Student: The target is a pyridoxamine 5'-phosphate oxidase family protein from Nocardia, possibly just one domain of it, and the starting design is a minibinder.

Target: MAGSEETPASGAGTRLTVGIERAEALRLLAAAPFGRIVFTHDALPAVRPVNHVIGADGSIVFCTRLSAGLVPASGRSVIVAYQADDIDPVRRTGWSVLAIGPAHTIAAGELAAEYARRLGTWDDPAGAVLGMEPTLVSGTRMIEEAAV

Starting design: DDDDDDDDDDDDEKFLRHLKLAFAFNAVALEIMLNNLHNLIIEYKEAKDDGDDNAEELKEEIKAIKLLIIQYVQQFIDAIEKLIRRHRRRRRR

Structure prediction before any mutation:
Amino acid sequence: MAGSEETPASGAGTRLTVGIERAEALRLLAAAPFGRIVFTHDALPAVRPVNHVIGADGSIVFCTRLSAGLVPASGRSVIVAYQADDIDPVRRTGWSVLAIGPAHTIAAGELAAEYARRLGTWDDPAGAVLGMEPTLVSGTRMIEEAAV
Amino acid sequence: DDDDDDDDDDDDEKFLRHLKLAFAFNAVALEIMLNNLHNLIIEYKEAKDDGDDNAEELKEEIKAIKLLIIQYVQQFIDAIEKLIRRHRRRRRR
């Protein structure tokens, strides 16, 4: 449960960060216009923005021309992270959600073609369709306390 | 004494720097996963003691996160082994 109770510090204008429960975090991520896949190459981090949709099984589905090191061999998965946010840059408030889990290639066929169509035309058509299980999900909200 | 030694020293320095960064990043990533598992175990104990129906769902989440951690560690080890083998081949040329 990410909803542990935090007592805010006293004082006007204080920003608070609070946890978001899994179900709400996944709902926010699903509604976000795009996200960022976080993966490793030679054990070092890399990040790439991509469109996503949510599969019927709750997986995060995206299509991208990732390096050969990210795209798993047939039958293997790779652990990646997926991040989305909506932050007001002036108020410095909003939310951020991170999901971590195994990603796998969705085999060519009717399902993969349907996902590619839903992901739209600005996805790289030469890319692979990947599905990621959001095994570990964490989310935070940044809220501004008091009367401004 | 040998000009080839200078090239080997440069490659060794780059290799060591890469490993240091890789261990530093992946240690933090693993710590995050472990902290989440720890918190979930606490939550499960409280739900079980209270007789909360949620306890079975928490138990399944714990199992999934344990598997995630194992898979992540295996993936990291495989990447490090690949880097070591690649470095050794360069030195033997």

How does the design sit?

Tutor: The structures here are modeled, so every effect on binding is a prediction too. The binder lays two helices against the target's strands and loops. From the first, H18, A22, F25 and N26 meet the target's D42 to P45 stretch. From the second, L68, Q71, Y72 and Q75 gather around target I79, while F76, A79, L83 and R86 reach target A43 and D42.

Student: Take the binder substitutions L21->D and L34->I. L21 grazes target L44, and L34 has no steady contact. Is this variant a poorer binder than the start?

Tutor: No, it is predicted to bind better, and becomes the incumbent, our best design so far. D21 still only grazes L44, and I34 makes no steady contact. Elsewhere, binder M33 gains packing on target I100, while binder D78 loses its salt bridge to target R76. The packing may help, but neither substitution can be credited alone.

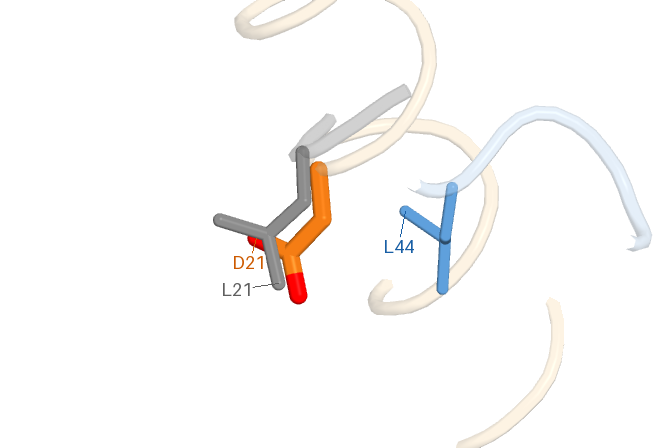
L21->D beside target L44, with the old side chain gray, the new one orange and the target blue. Only one of the repeated predictions is pictured each time, with dashes for its possible hydrogen bonds; the text goes by what most predictions agree on, which may be fewer bonds.

Student: Q71 packs on target I79; Q75 packs on target V78 and I79 and hydrogen-bonds to the I79 backbone. True or false: Q71->L with Q75->N strengthens binding.

Tutor: False; predicted binding gets weaker. L71 packs on target R76, S77 and I79, and the D78 salt bridge returns. N75 bonds to the S77 and I79 backbones but gives up the packing, and binder M33 leaves target I100 and L136. Those hydrophobic losses may outweigh the gains.

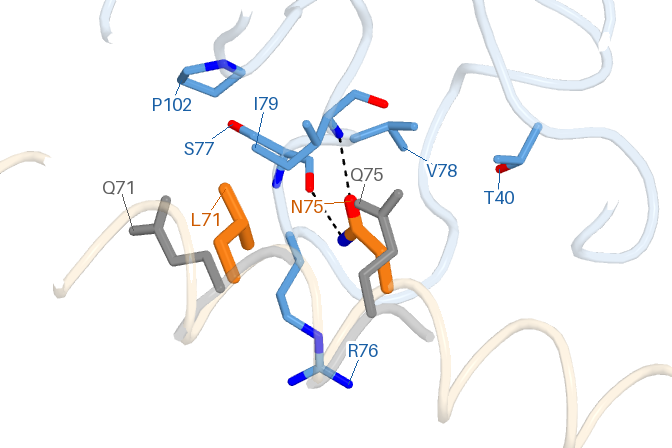
Q71->L and Q75->N among target T40, R76, S77, V78, I79 and P102.

Student: H18 bonds to the target's D42 backbone and packs on L44, while M33 packs on target I100 and L136. Is H18->E with M33->I neutral?

Tutor: No, it's strongly detrimental in the prediction. I33 keeps methionine's partners, but E18 loses the hydrogen bond and only brushes L44. Binder F25 gains target T40, while binder L68, F76 and L83 each lose packing. A carboxylate near acidic D42 is a plausible culprit, though it isn't isolated.

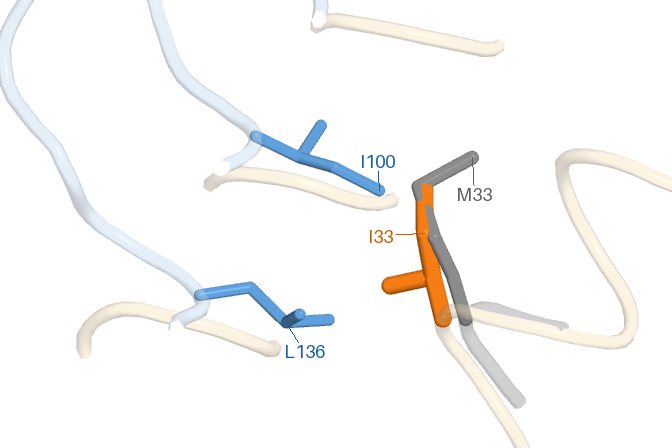
M33->I next to target I100 and L136.

Student: What about D21->S with F76->A? D21 skims target L44, and F76 packs on target A43. Does this bind more poorly than the incumbent?

Tutor: Yes, it is expected to. S21 skims L44 as before, but A76 has no steady contact. Binder N26 loses its bond to the A43 backbone, and packing on target D42 passes from binder L83 to H18. Removing the ring may loosen the hold on this loop.

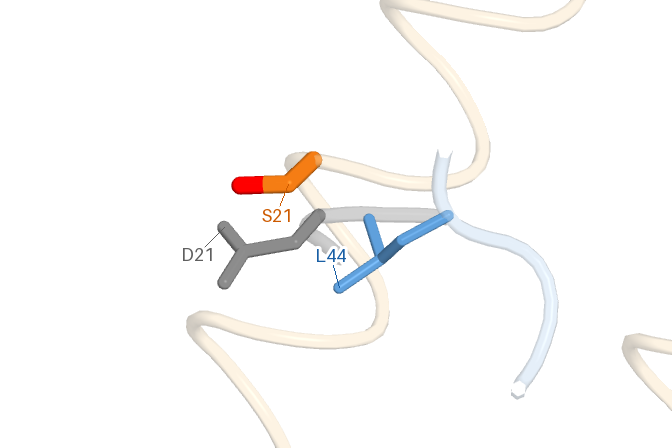
D21->S near target L44.

Student: I65 packs on target L136. True or false: I65->V improves binding.

Tutor: False; computed binding is essentially unchanged, so the incumbent stays. V65 still packs on L136, suggesting that isoleucine's extra carbon is dispensable.

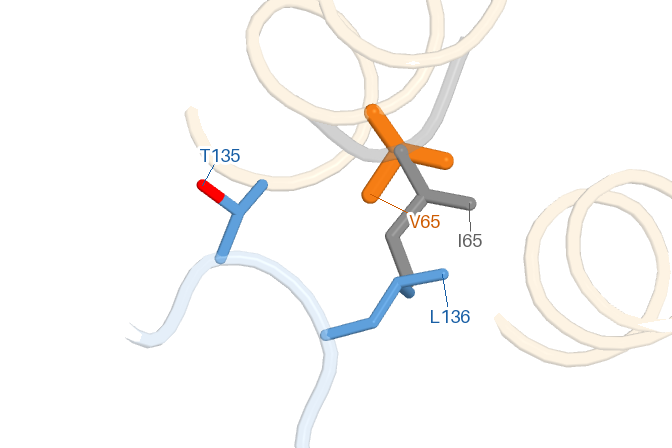
I65->V by target T135 and L136.

Student: Suppose I65->V comes with Q75->H, replacing the glutamine that packs on target V78 and I79 and bonds to the I79 backbone. Is that neutral?

Tutor: No, predicted binding is far weaker. V65 keeps L136 and H75 keeps the packing, but its hydrogen bond goes to the target's S77 backbone instead, and binder M33 loses target I100. Since I65->V alone changes little, histidine is the likely cause; its rigid ring may not reproduce glutamine's bonding geometry.

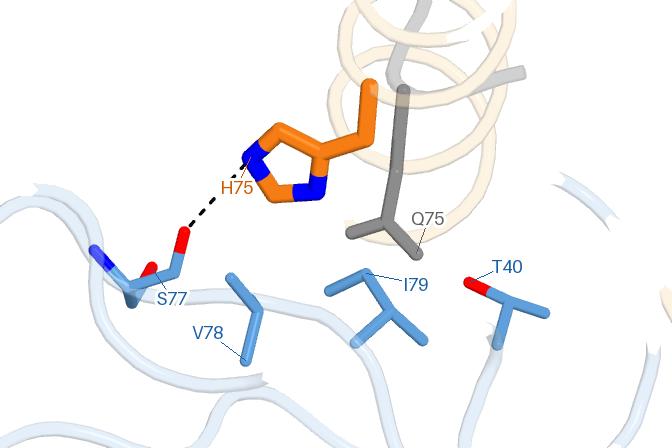
Q75->H with target T40, S77, V78 and I79.

Student: F76 rests on target A43, and R86 forms a salt bridge with target D42. Is the variant with F76->V and R86->H a poorer binder?

Tutor: Yes, the model makes it poorer. Neither new residue holds a steady contact. Valine probably falls short of A43, and histidine is shorter than arginine and usually uncharged. Either loss could be responsible.

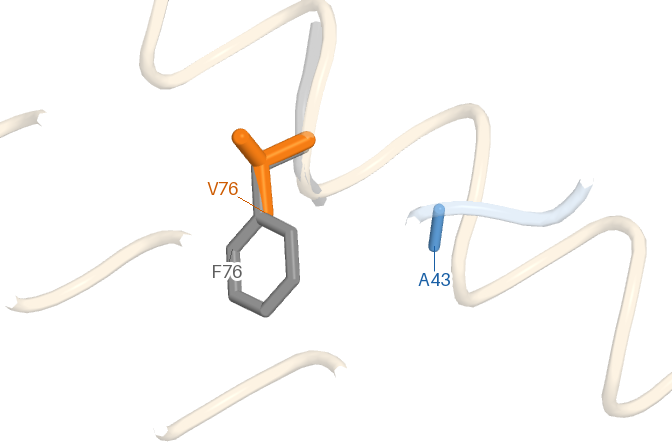
F76->V opposite target A43.

Student: D21 lightly touches target L44, as A79 does target A43. True or false: D21->T with A79->N strengthens binding.

Tutor: False; modeled binding weakens. T21 now packs on L44 and N79 on A43, so more contact need not mean a better design. Pressing a polar amide against a methyl group may be costly, but threonine could also contribute.

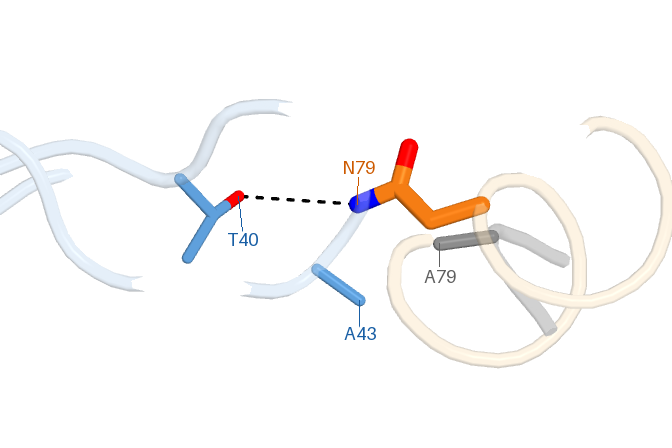
A79->N near target T40 and A43.

Student: A22 packs on target A43. Is A22->I a neutral change?

Tutor: No, it's predicted to be highly detrimental. The binder no longer has a reliable placement, so there are no new contacts to read. Alanine probably fits a tight space that branched isoleucine overfills.

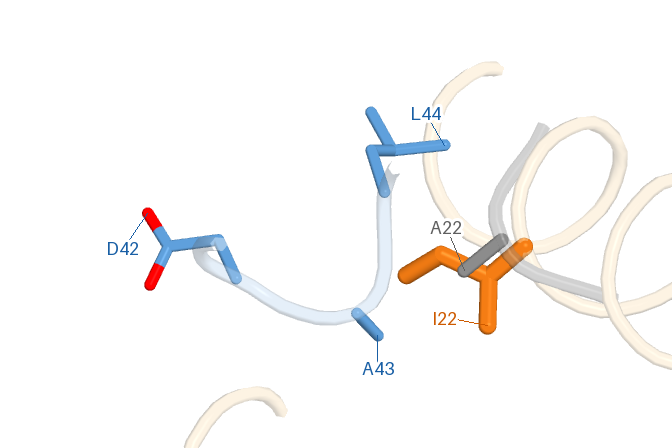
A22->I at target D42, A43 and L44.

Student: D11 has no steady target contact, and E61 just reaches target R22. Do D11->L and E61->R make a poorer binder?

Tutor: No, a better one by prediction, and this variant becomes the incumbent. L11 has no steady contact either, and R61 puts a positive charge near positive R22, which would ordinarily repel. The contacts don't explain the gain.

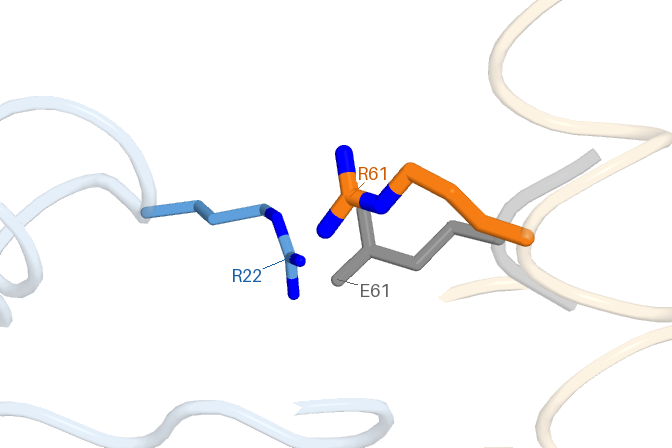
E61->R close to target R22.

Student: True or false: H18->R strengthens binding. The histidine bonds to the target's D42 backbone and packs on L44.

Tutor: False; expected binding is much weaker. R18 keeps the packing and forms a salt bridge with D42, but the backbone bond is gone. With glutamate also lacking that bond, histidine's precise fit seems to matter more than charge.

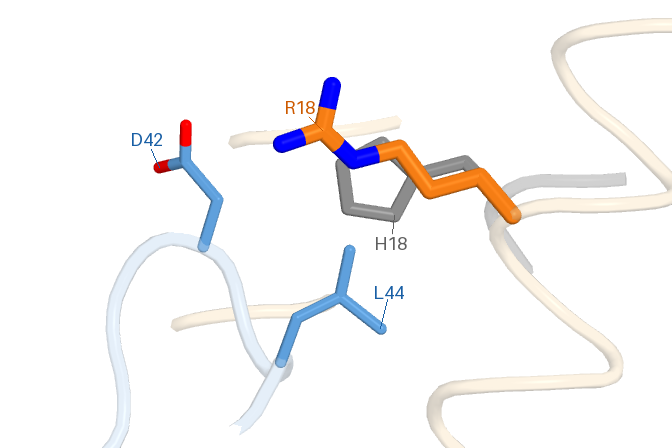
H18->R against target D42 and L44.

Student: F25 packs on target T40 and P45. Is F25->Y neutral?

Tutor: Yes, about neutral in the model, and the incumbent is kept. Y25 loses T40 but stays on P45, so an aromatic ring against the proline may be enough.

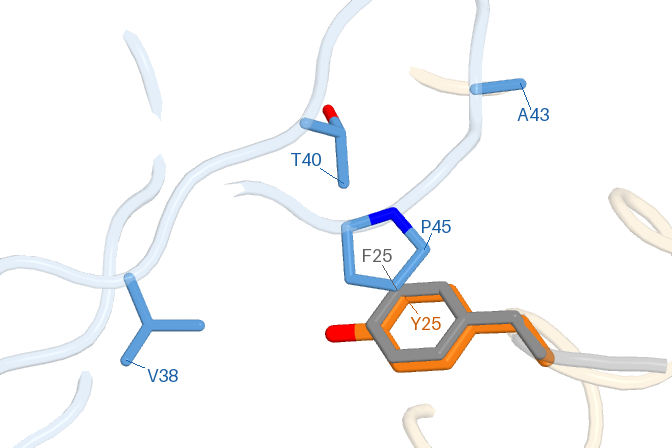
F25->Y among target V38, T40, A43 and P45.

Student: Consider H18->L with Q71->L. H18 holds target D42 and L44, and Q71 now bonds to target S77 as well as packing on I79. Is the variant poorer?

Tutor: Yes, far poorer by prediction, with no trustworthy bound arrangement. Leucine's side chain cannot make either hydrogen bond. An earlier variant with Q71->L still docks, which casts suspicion on position 18 without settling it.

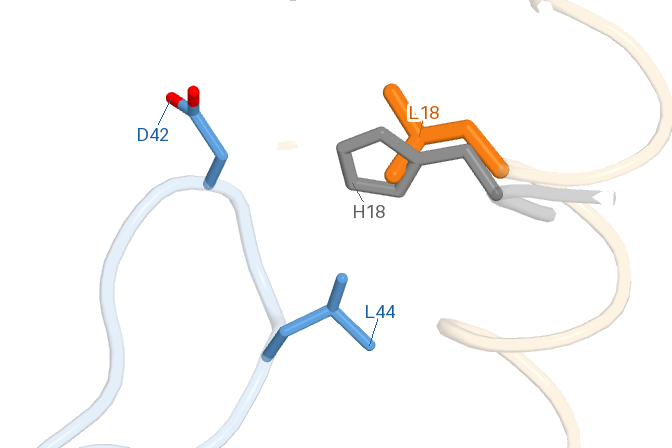
H18->L facing target D42 and L44.

Student: A22 sits on target A43, and L68 nestles among target I79, I100, G101, T135 and L136. True or false: A22->N with L68->F improves binding.

Tutor: False; predicted binding falls sharply, and the model cannot place the binder with confidence. Both side chains grow at what look like snug sites. Crowding at 22 would agree with the isoleucine result, so phenylalanine's share is unknown.

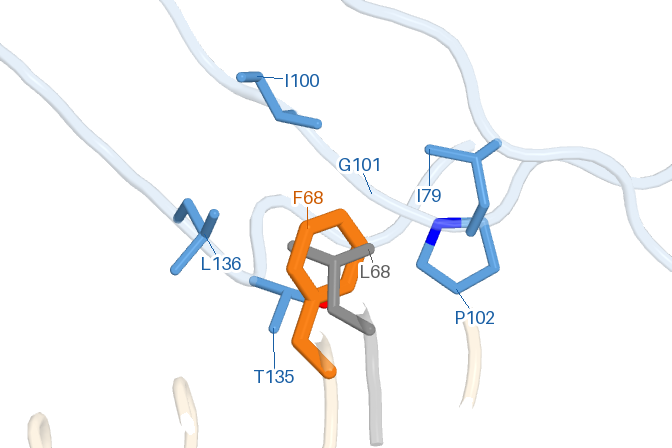
L68->F amid target I79, I100, G101, P102, T135 and L136.

Student: Is D21->R with A79->L neutral? The old residues make only glancing contact, with target L44 and A43 respectively.

Tutor: No, it's computed to be very detrimental. R21 still only glances off L44, while L79 packs on A43. Both polar and hydrophobic replacements at 79 accompany losses, hinting that size is the trouble, but position 21 changes in both variants too.

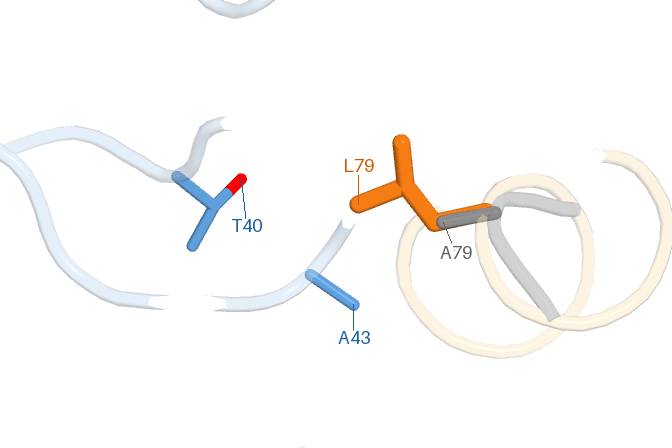
A79->L beside target T40 and A43.

Student: V28 makes no steady contact with the target. Is the V28->A variant a poorer binder?

Tutor: No, it is predicted to bind better and becomes the incumbent. A28 has no steady contact either, so the interface offers no direct explanation. Alanine favors helices more than valine does, which might steady the first helix.

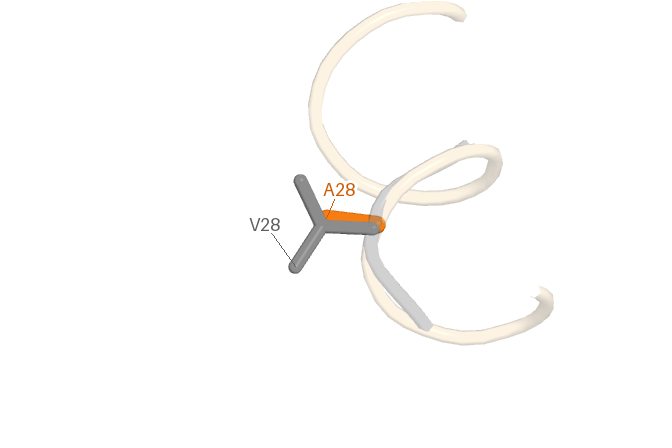
V28->A, with no target residue close enough to draw.

Student: Which design is best overall?

Tutor: That one, carrying D11->L, L21->D, V28->A, L34->I and E61->R. It is predicted to bind far better than the start, with a confidently modeled interface.

Final design: DDDDDDDDDDLDEKFLRHLKDAFAFNAAALEIMINNLHNLIIEYKEAKDDGDDNAEELKERIKAIKLLIIQYVQQFIDAIEKLIRRHRRRRRR

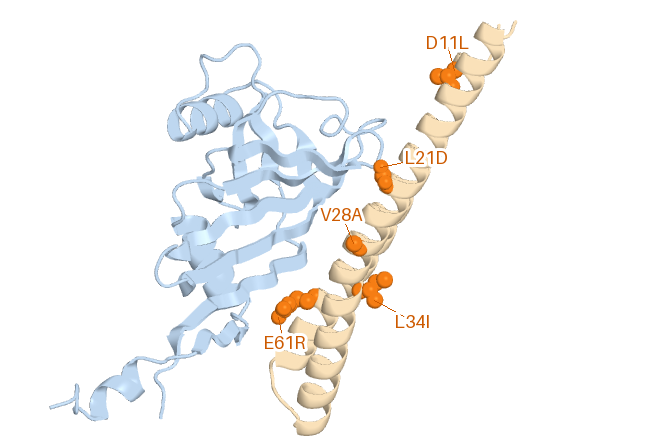
The final complex, with the target pale blue, the binder pale orange and side chains that differ from the start as orange spheres.

Student: So what does this target want from a binder?

Tutor: Around the target's D42 to P45 stretch, the predictions favor histidine at binder position 18 and N26 for backbone hydrogen bonds, alanine at 22, and an aromatic ring at 25. With less certainty, they favor a large F76, a small A79 and R86 paired with target D42.

On the strands, the favored design sets L68 into the patch around target I79, I100 and L136, with M33 and isoleucine or valine at 65 alongside. Glutamines at 71 and 75 lie on target I79, with Q75 bonding to its backbone.

Avoid bulk at 22 and probably 79, and avoid trading the backbone bonds at 18 and 75 for other contacts, even a salt bridge. The predicted gains all come from positions with little or no target contact, so keep the central contacts and explore around them.